How can a small helical protein grip a surface where greasy side chains lie among acids, amides and exposed backbone? That is the problem posed by Prp, the ribosomal processing cysteine protease of Lactobacillales.

Target sequence: MIKGTFKRDDSGRINSYKITGHADTGEYGYDIVCAAVSVLAINAVNGIDSLAGVQPMVNSDEENGGYLYVEVPSANTQEQSNIIQILLESLLLGMQSVQEQYNDYVQLETIQ

Starting minibinder, 84 residues: SGQIRMIASLVPFLASFIGIPVSKSIKAKIARAKENPDPELLKELMEEFKKTVLEFADKQPPMPKELILAAFNYIDQMYQQFRQ

Here is the predicted structure of the unmutated complex.
Amino acid sequence: MIKGTFKRDDSGRINSYKITGHADTGEYGYDIVCAAVSVLAINAVNGIDSLAGVQPMVNSDEENGGYLYVEVPSANTQEQSNIIQILLESLLLGMQSVQEQYNDYVQLETIQ
Amino acid sequence: SGQIRMIASLVPFLASFIGIPVSKSIKAKIARAKENPDPELLKELMEEFKKTVLEFADKQPPMPKELILAAFNYIDQMYQQFRQ
């Protein structure tokens, strides 16, 4: 089971996301979903860095398998903040699309 | 620097999430890069990891292969921009 958790602040902006899960080498459909989720999650980090010019805090856990935590610091400008939110909302939309097509493999939640 | 730590953290995520087997050498470099960020160490890590990813991806069916390569390419793109 792949789990995606998005945290929103009081104004509704996404300030962090977490992706957990790991590949099951015997399950073909799971391998495709894992590959797709990794592209989405890593591309969001790339976009925040390259397009917003803000370096997010990125943590992973090598010992327990597939774990990624990404936290966005306060942006210096409103423009940077807006770019980051568009990228994060786009990530959420992509994850929701994957969940819709692969319901048995992906669980998403949003918290505050 | 924060960029070295960011890039070094994405390598083990991709490897463990996709199930890419990494050598003891790569594991040691990941730990060292996160503990004491060093551009030369990051360079060595990325060169060795790229070889590992390419070998793994070449053994996959076409669709997972292209997605795995795309995920690695985003990490590599951040590294190449850091080098500039």

However plausible, all structures and binding effects here are computed, not measured. The starting design is the current lead until a mutant outranks it.

## Mutant 1

Problem: Binder Pro64, in helix 4, rests against target Ile32. Would P64F help or hurt the interaction?

Solution: It is predicted to help greatly, and this mutant becomes the current lead. Phe64 keeps target Ile32 and adds Asp31 and Ala35. Broader contact may be responsible, as may removing proline's backbone constraint.

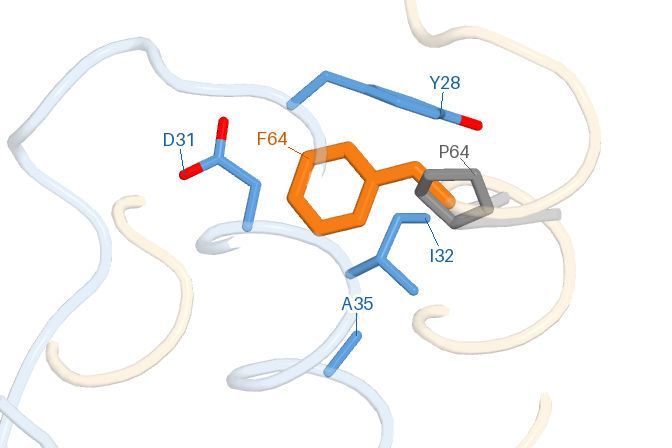
P64F (old side chain gray, new orange) with target Tyr28, Asp31, Ile32 and Ala35 (blue). These views use one predicted model apiece and draw its polar contacts as dashes; a bond that most other predictions lack is treated as absent in the text.

## Mutant 2

Problem: Binder Ala70, in helix 4, grazes target Val39. Does A70I gain or lose affinity compared with the current lead?

Solution: Neither; predicted affinity is conserved, and alanine stays. Ile70 meets Val39 more fully, but this contact apparently adds little.

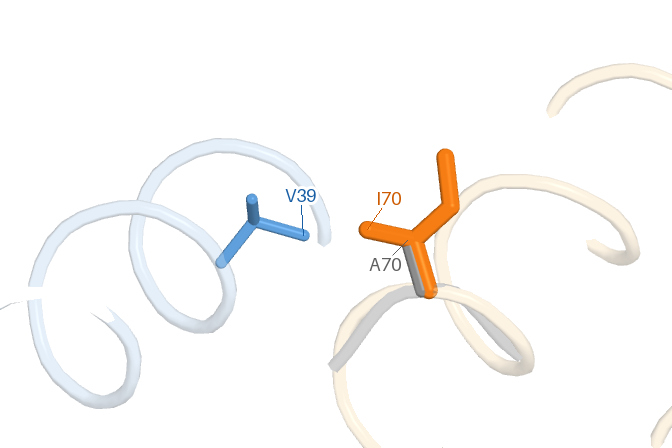
A70I beside target Val39.

## Mutant 3

Problem: In binder helix 1, Met6 touches target Val45, Asp49, Gln55, Pro56 and Val58, while Phe17 fills a target pocket including Ile2, Ile19, Cys34 and Val37. Briefly: M6A plus F17Y, and binding?

Solution: The pair impairs predicted binding and is dropped. Ala6 retains only Val58; Tyr17 stays in the pocket, hydrogen-bonding to the backbone of target Thr20. Lost methionine packing or the cost of burying a hydroxyl could be responsible.

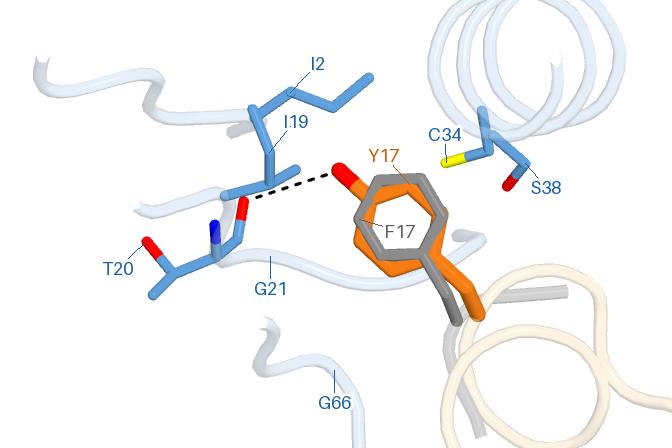
F17Y among target Ile2, Ile19, Thr20 and Cys34.

## Mutant 4

Problem: In binder helix 4, Met63 contacts target Ile32, and Gln77 brushes target Asn46. Does M63F with Q77I leave binding intact?

Solution: No, modelled binding is impaired, so the current lead stands. Both replacements keep those contacts, while binder Phe13 and Phe17 lose target Ser38. The local contacts offer no clear explanation.

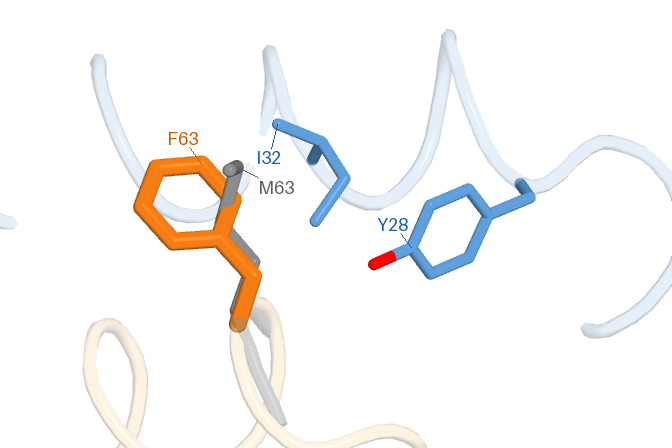
M63F beside target Tyr28 and Ile32.

## Mutant 5

Problem: Binder Leu14, in helix 1, meets target Ile42; Met78, in helix 4, meets target Val45 and Asn46. Would L14V plus M78F help or hurt?

Solution: They hurt predicted binding badly, and neither is kept. Val14 still touches Ile42, and Phe78 adds target Asp49. Valine's branching near the backbone may strain the helix, or the rigid ring may fit less well than flexible methionine.

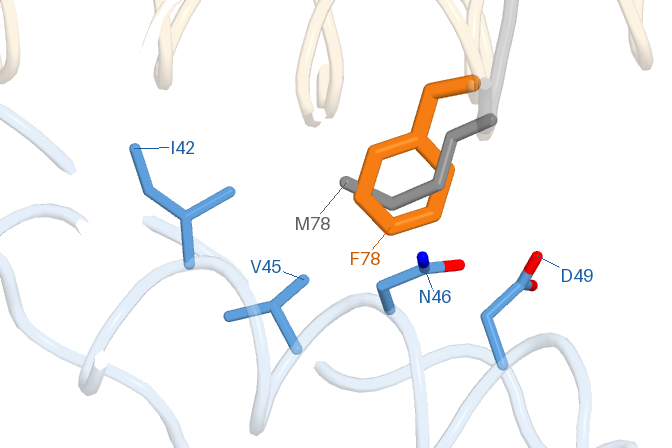
M78F with target Ile42, Val45, Asn46 and Asp49.

## Mutant 6

Problem: Binder Leu14 leans on target Ile42, and Phe17 occupies its pocket. Explain whether the L14I, F17M mutant gains or loses affinity.

Solution: It loses much predicted affinity and is discarded. Ile14 keeps Ile42, but Met17 misses target Ile2, Ile19 and Gly66, among others. An underfilled pocket is a likely cause, though isoleucine may contribute.

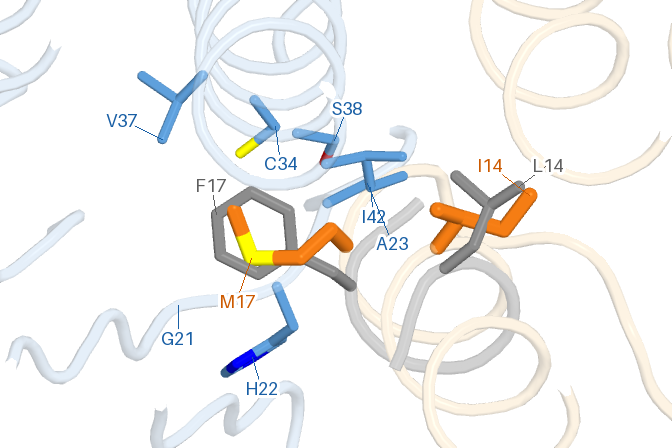
F17M and L14I with target Gly21, Cys34, Val37 and Ile42.

## Mutant 7

Problem: Binder Met63 lies against target Ile32. In brief, what does M63V do to binding?

Solution: No real effect is predicted, and methionine remains. Val63 also reaches Ile32, suggesting that a small aliphatic group suffices here.

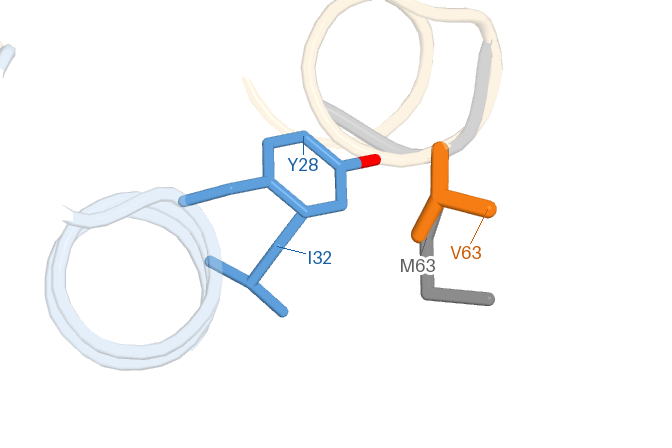
M63V beside target Tyr28 and Ile32.

## Mutant 8

Problem: In binder helix 1, Met6 covers the patch around target Val45 and Val58, while Phe13 contacts target Ser38, Ile42, Tyr67 and Leu68. Does binding survive M6L with F13S unharmed?

Solution: No, computed binding suffers severely, and both are dropped. Leu6 loses target Val45 and Gln55. Ser13 keeps Leu68 and hydrogen-bonds to Tyr67's backbone, but gives up Ser38 and Ile42. The polar bond probably cannot repay the lost nonpolar packing.

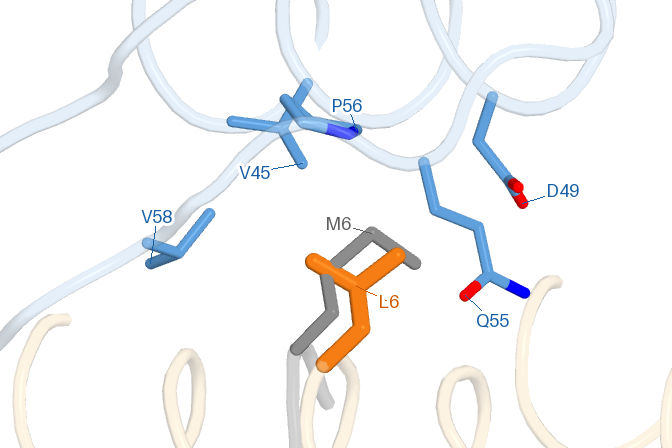
M6L with target Val45, Asp49, Gln55, Pro56 and Val58.

## Mutant 9

Problem: Binder Phe13 spans target Ile42, Tyr67 and Leu68, beside the pocket holding binder Phe17. Would F13M plus F17T help or hurt?

Solution: The prediction is that they hurt greatly, so both rings stay. Met13 loses Tyr67. Thr17 retains only target Cys34 and a backbone hydrogen bond to target Ala23, presumably leaving much of the pocket empty.

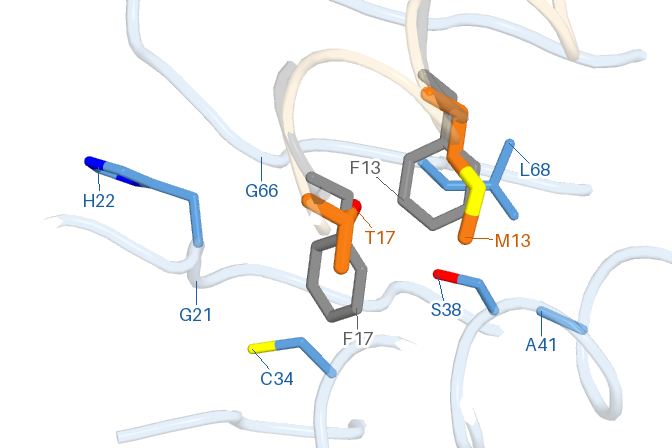
F17T and F13M with target Gly21, Cys34, Ser38 and Leu68.

## Mutant 10

Problem: Binder Tyr74, in helix 4, lies along target Val39, Asn43 and Asn46. Does Y74M gain or lose affinity?

Solution: Neither; expected affinity holds, and tyrosine is retained. Met74 trades Asn46 for target Ile42, so a flexible nonpolar chain seems an adequate substitute for the ring.

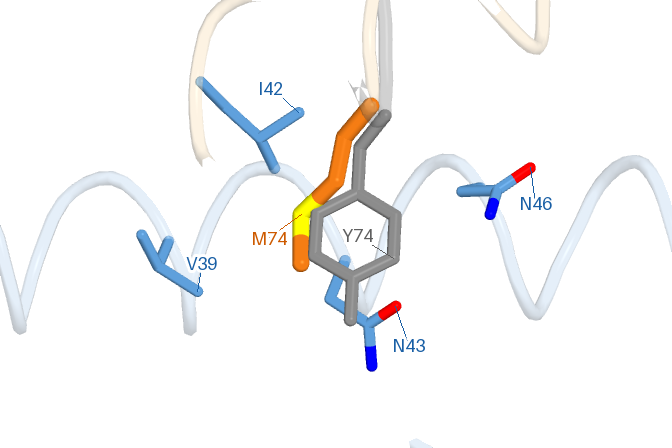
Y74M with target Val39, Ile42, Asn43 and Asn46.

## Mutant 11

Problem: In binder helix 1, Gln3 touches target Gln55, and Ile18 touches target Cys34 and Ala35. Briefly: Q3K plus I18V, and binding?

Solution: Predicted binding improves, and both mutations join the current lead. Lys3 keeps Gln55, adds a backbone hydrogen bond to it and forms a salt bridge with target Asp49. Val18 keeps only Ala35. Charge pairing is a plausible reason, although neither mutation is tested alone.

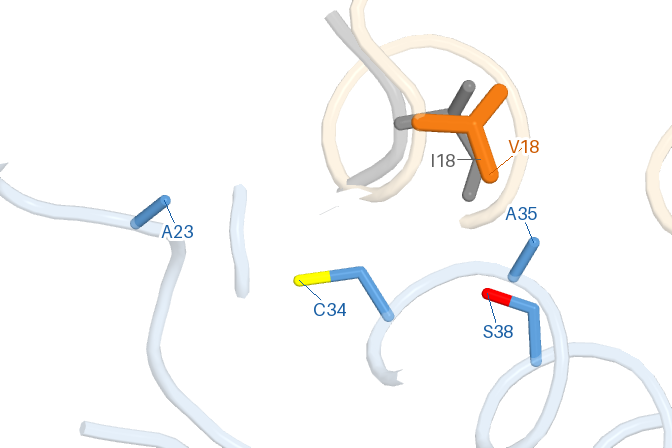
I18V with target Ala23, Cys34, Ala35 and Ser38.

## Mutant 12

Problem: Binder Pro12, in helix 1, contacts target Glu62; Ile75, in helix 4, contacts target Ile42. Does P12A with I75A leave binding intact?

Solution: Yes, it is essentially untouched in the prediction, and the current lead stands. Ala12 keeps Glu62, while Ala75 only skims Ile42. Other binder side chains around Ile42 may cover it well enough.

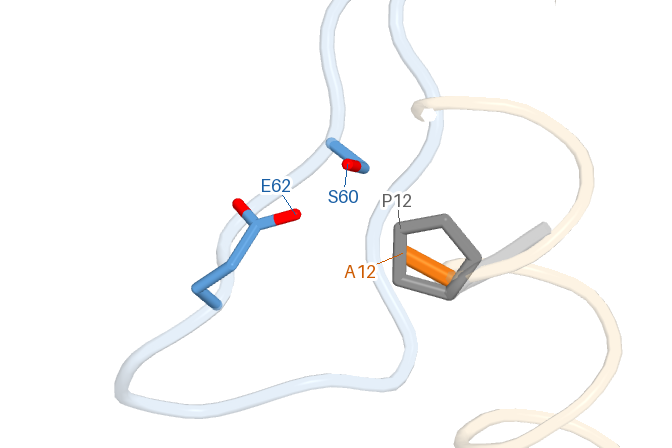
P12A beside target Ser60 and Glu62.

## Mutant 13

Problem: Binder Leu14 and Met63 touch target Ile42 and Ile32, respectively. Would L14V plus M63F help or hurt?

Solution: They hurt modelled binding severely and are set aside. Both keep their partners, but binder Leu67 loses target Ala36, and binder Ala71 loses target Ser38 and Val39. The altered shapes may disturb how helix 4 sits.

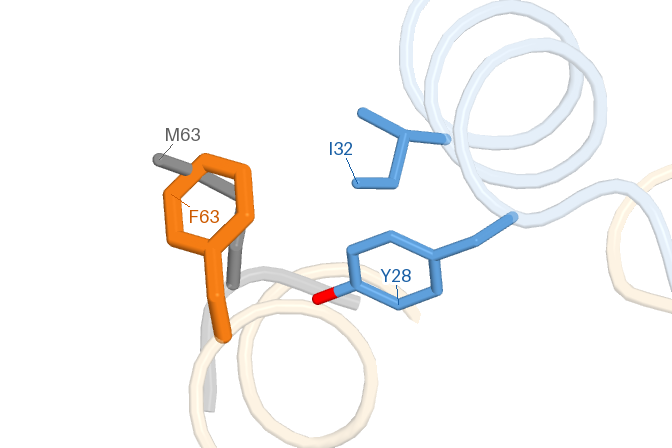
M63F near target Tyr28 and Ile32.

## Mutant 14

Problem: Binder Phe64 covers target Asp31, Ile32 and Ala35; binder Met78 covers target Val45 and Asn46. Explain whether F64V with M78I gains or loses affinity.

Solution: Neither; computed affinity is conserved, and the pair is not adopted. Val64 exchanges Ala35 for target Tyr28, and Ile78 keeps only Asn46. Position 64 apparently needs no ring, so the earlier gain may reflect replacing proline or reaching Asp31.

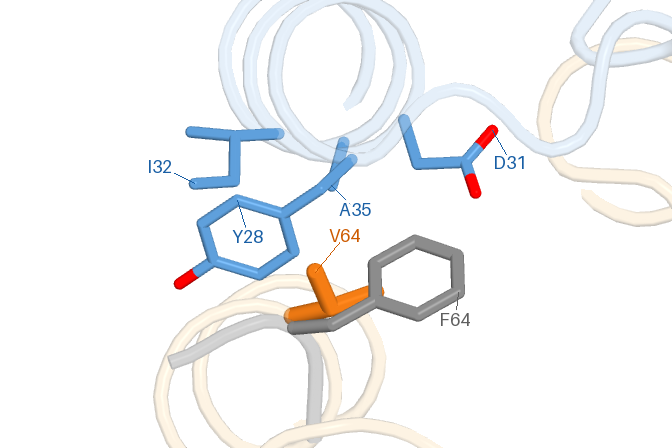
F64V with target Tyr28, Asp31, Ile32 and Ala35.

## Mutant 15

Problem: Binder Leu10, in helix 1, nestles against target Ile42, Val45 and Val58. In short, how does L10F affect binding?

Solution: It impairs predicted binding, so leucine stays. Phe10 adds target Leu68, but binder Phe13 loses target Ile19 and Ala41, and binder Leu14 loses Ile42. The larger ring probably crowds its neighbours.

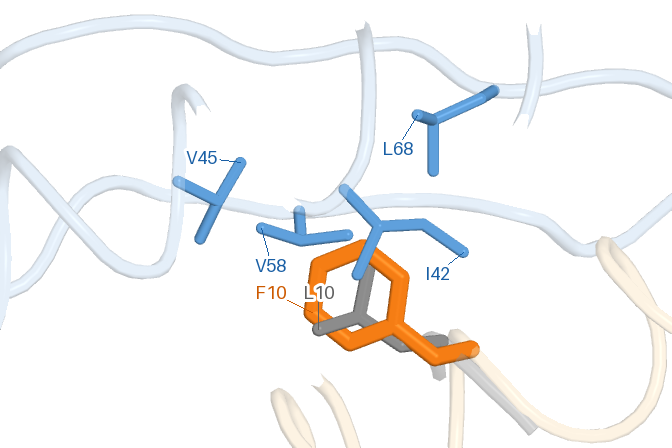
L10F with target Ile42, Val45, Val58 and Leu68.

## Mutant 16

Problem: Binder Pro12 touches target Glu62, and Gln81, in helix 4, hydrogen-bonds to target Ser50. Does P12Q with Q81R leave binding intact?

Solution: Yes, and predicted binding improves; both enter the current lead. Gln12 hydrogen-bonds to target Ser60 and touches Asp61. Arg81 stays against Ser50, hydrogen-bonds to target Asn46 and forms a salt bridge with target Asp49. Either set of polar contacts could explain the gain.

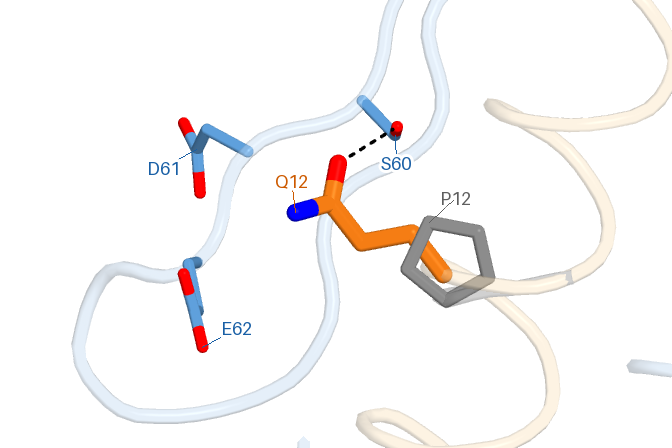
P12Q with target Ser60, Asp61 and Glu62.

## Mutant 17

Problem: In binder helix 4, Phe64 now touches target Asp31 and Ala35, and Leu67 touches target Ala35, Ala36 and Val39. Would F64W plus L67V help or hurt?

Solution: They are predicted to hurt and are not kept. Trp64 hydrogen-bonds to Asp31's backbone and swaps Ala35 for target Ile32, while Val67 reaches only Ala35. Thinner packing along this target helix may outweigh the new bond.

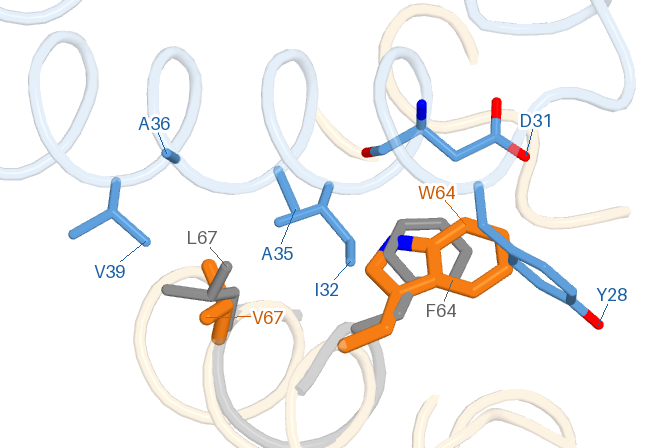
F64W and L67V with target Asp31, Ile32, Ala35, Ala36 and Val39.

## Mutant 18

Problem: In binder helix 1, Phe13 contacts target Ile19, Ser38, Ile42, Tyr67 and Leu68; Ser16 grazes target His22, Asp61, Gly65 and Gly66. Does F13A with S16F gain or lose affinity?

Solution: It loses predicted affinity, leaving the current lead unchanged. Ala13 keeps only Leu68, and Phe16 lies against target Glu62. A ring beside an acidic loop probably cannot replace one among nonpolar side chains.

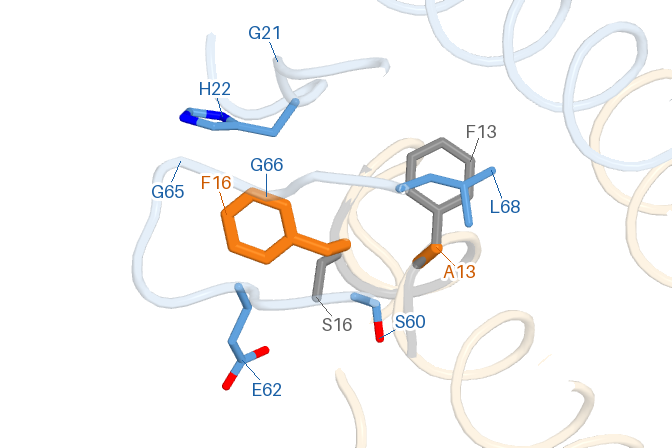
F13A and S16F with target His22, Glu62, Gly66 and Leu68.

## The best design

Mutant 16 is the best overall, carrying Q3K, P12Q, I18V, P64F and Q81R, and is predicted to bind far better than the start.

Final sequence: SGKIRMIASLVQFLASFVGIPVSKSIKAKIARAKENPDPELLKELMEEFKKTVLEFADKQPPMFKELILAAFNYIDQMYQRFRQ

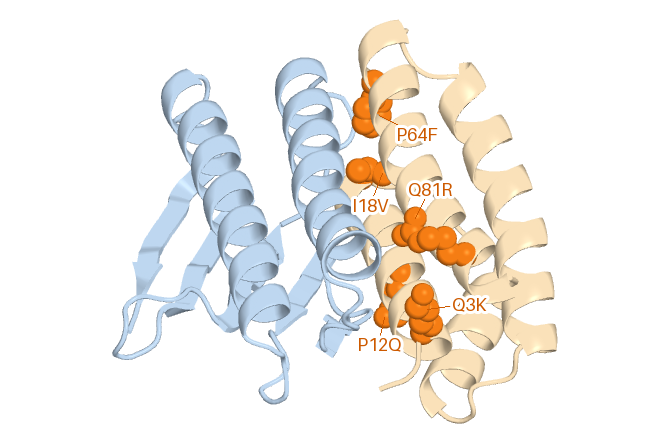
The final complex, target pale blue and binder pale orange, with side chains that differ from the start as orange spheres.

## What Prp wants from a binder

The predictions favor a nonpolar core on binder helix 1: Phe17 in the pocket by target Cys34, Phe13 between target Ile42 and Leu68, and binder Met6, Leu10 and Leu14 alongside. Around this core, they favor positive charges at binder positions 3 and 81, near target Asp49, and glutamine at 12, near target Ser60, though each arrives with a second mutation.

On helix 4, phenylalanine in place of proline at 64 gives the clearest gain, and valine also appears acceptable. Binder positions 70, 74 and 75 tolerate the nonpolar alternatives tried.

The predictions disfavor phenylalanine at binder position 10. On evidence from paired mutations only, they also argue against replacing Phe13 or Phe17, shortening Met6 or Leu67, putting valine or isoleucine at 14, and placing phenylalanine at 63 or 78. A larger side chain is no advantage if it unsettles the packing around it.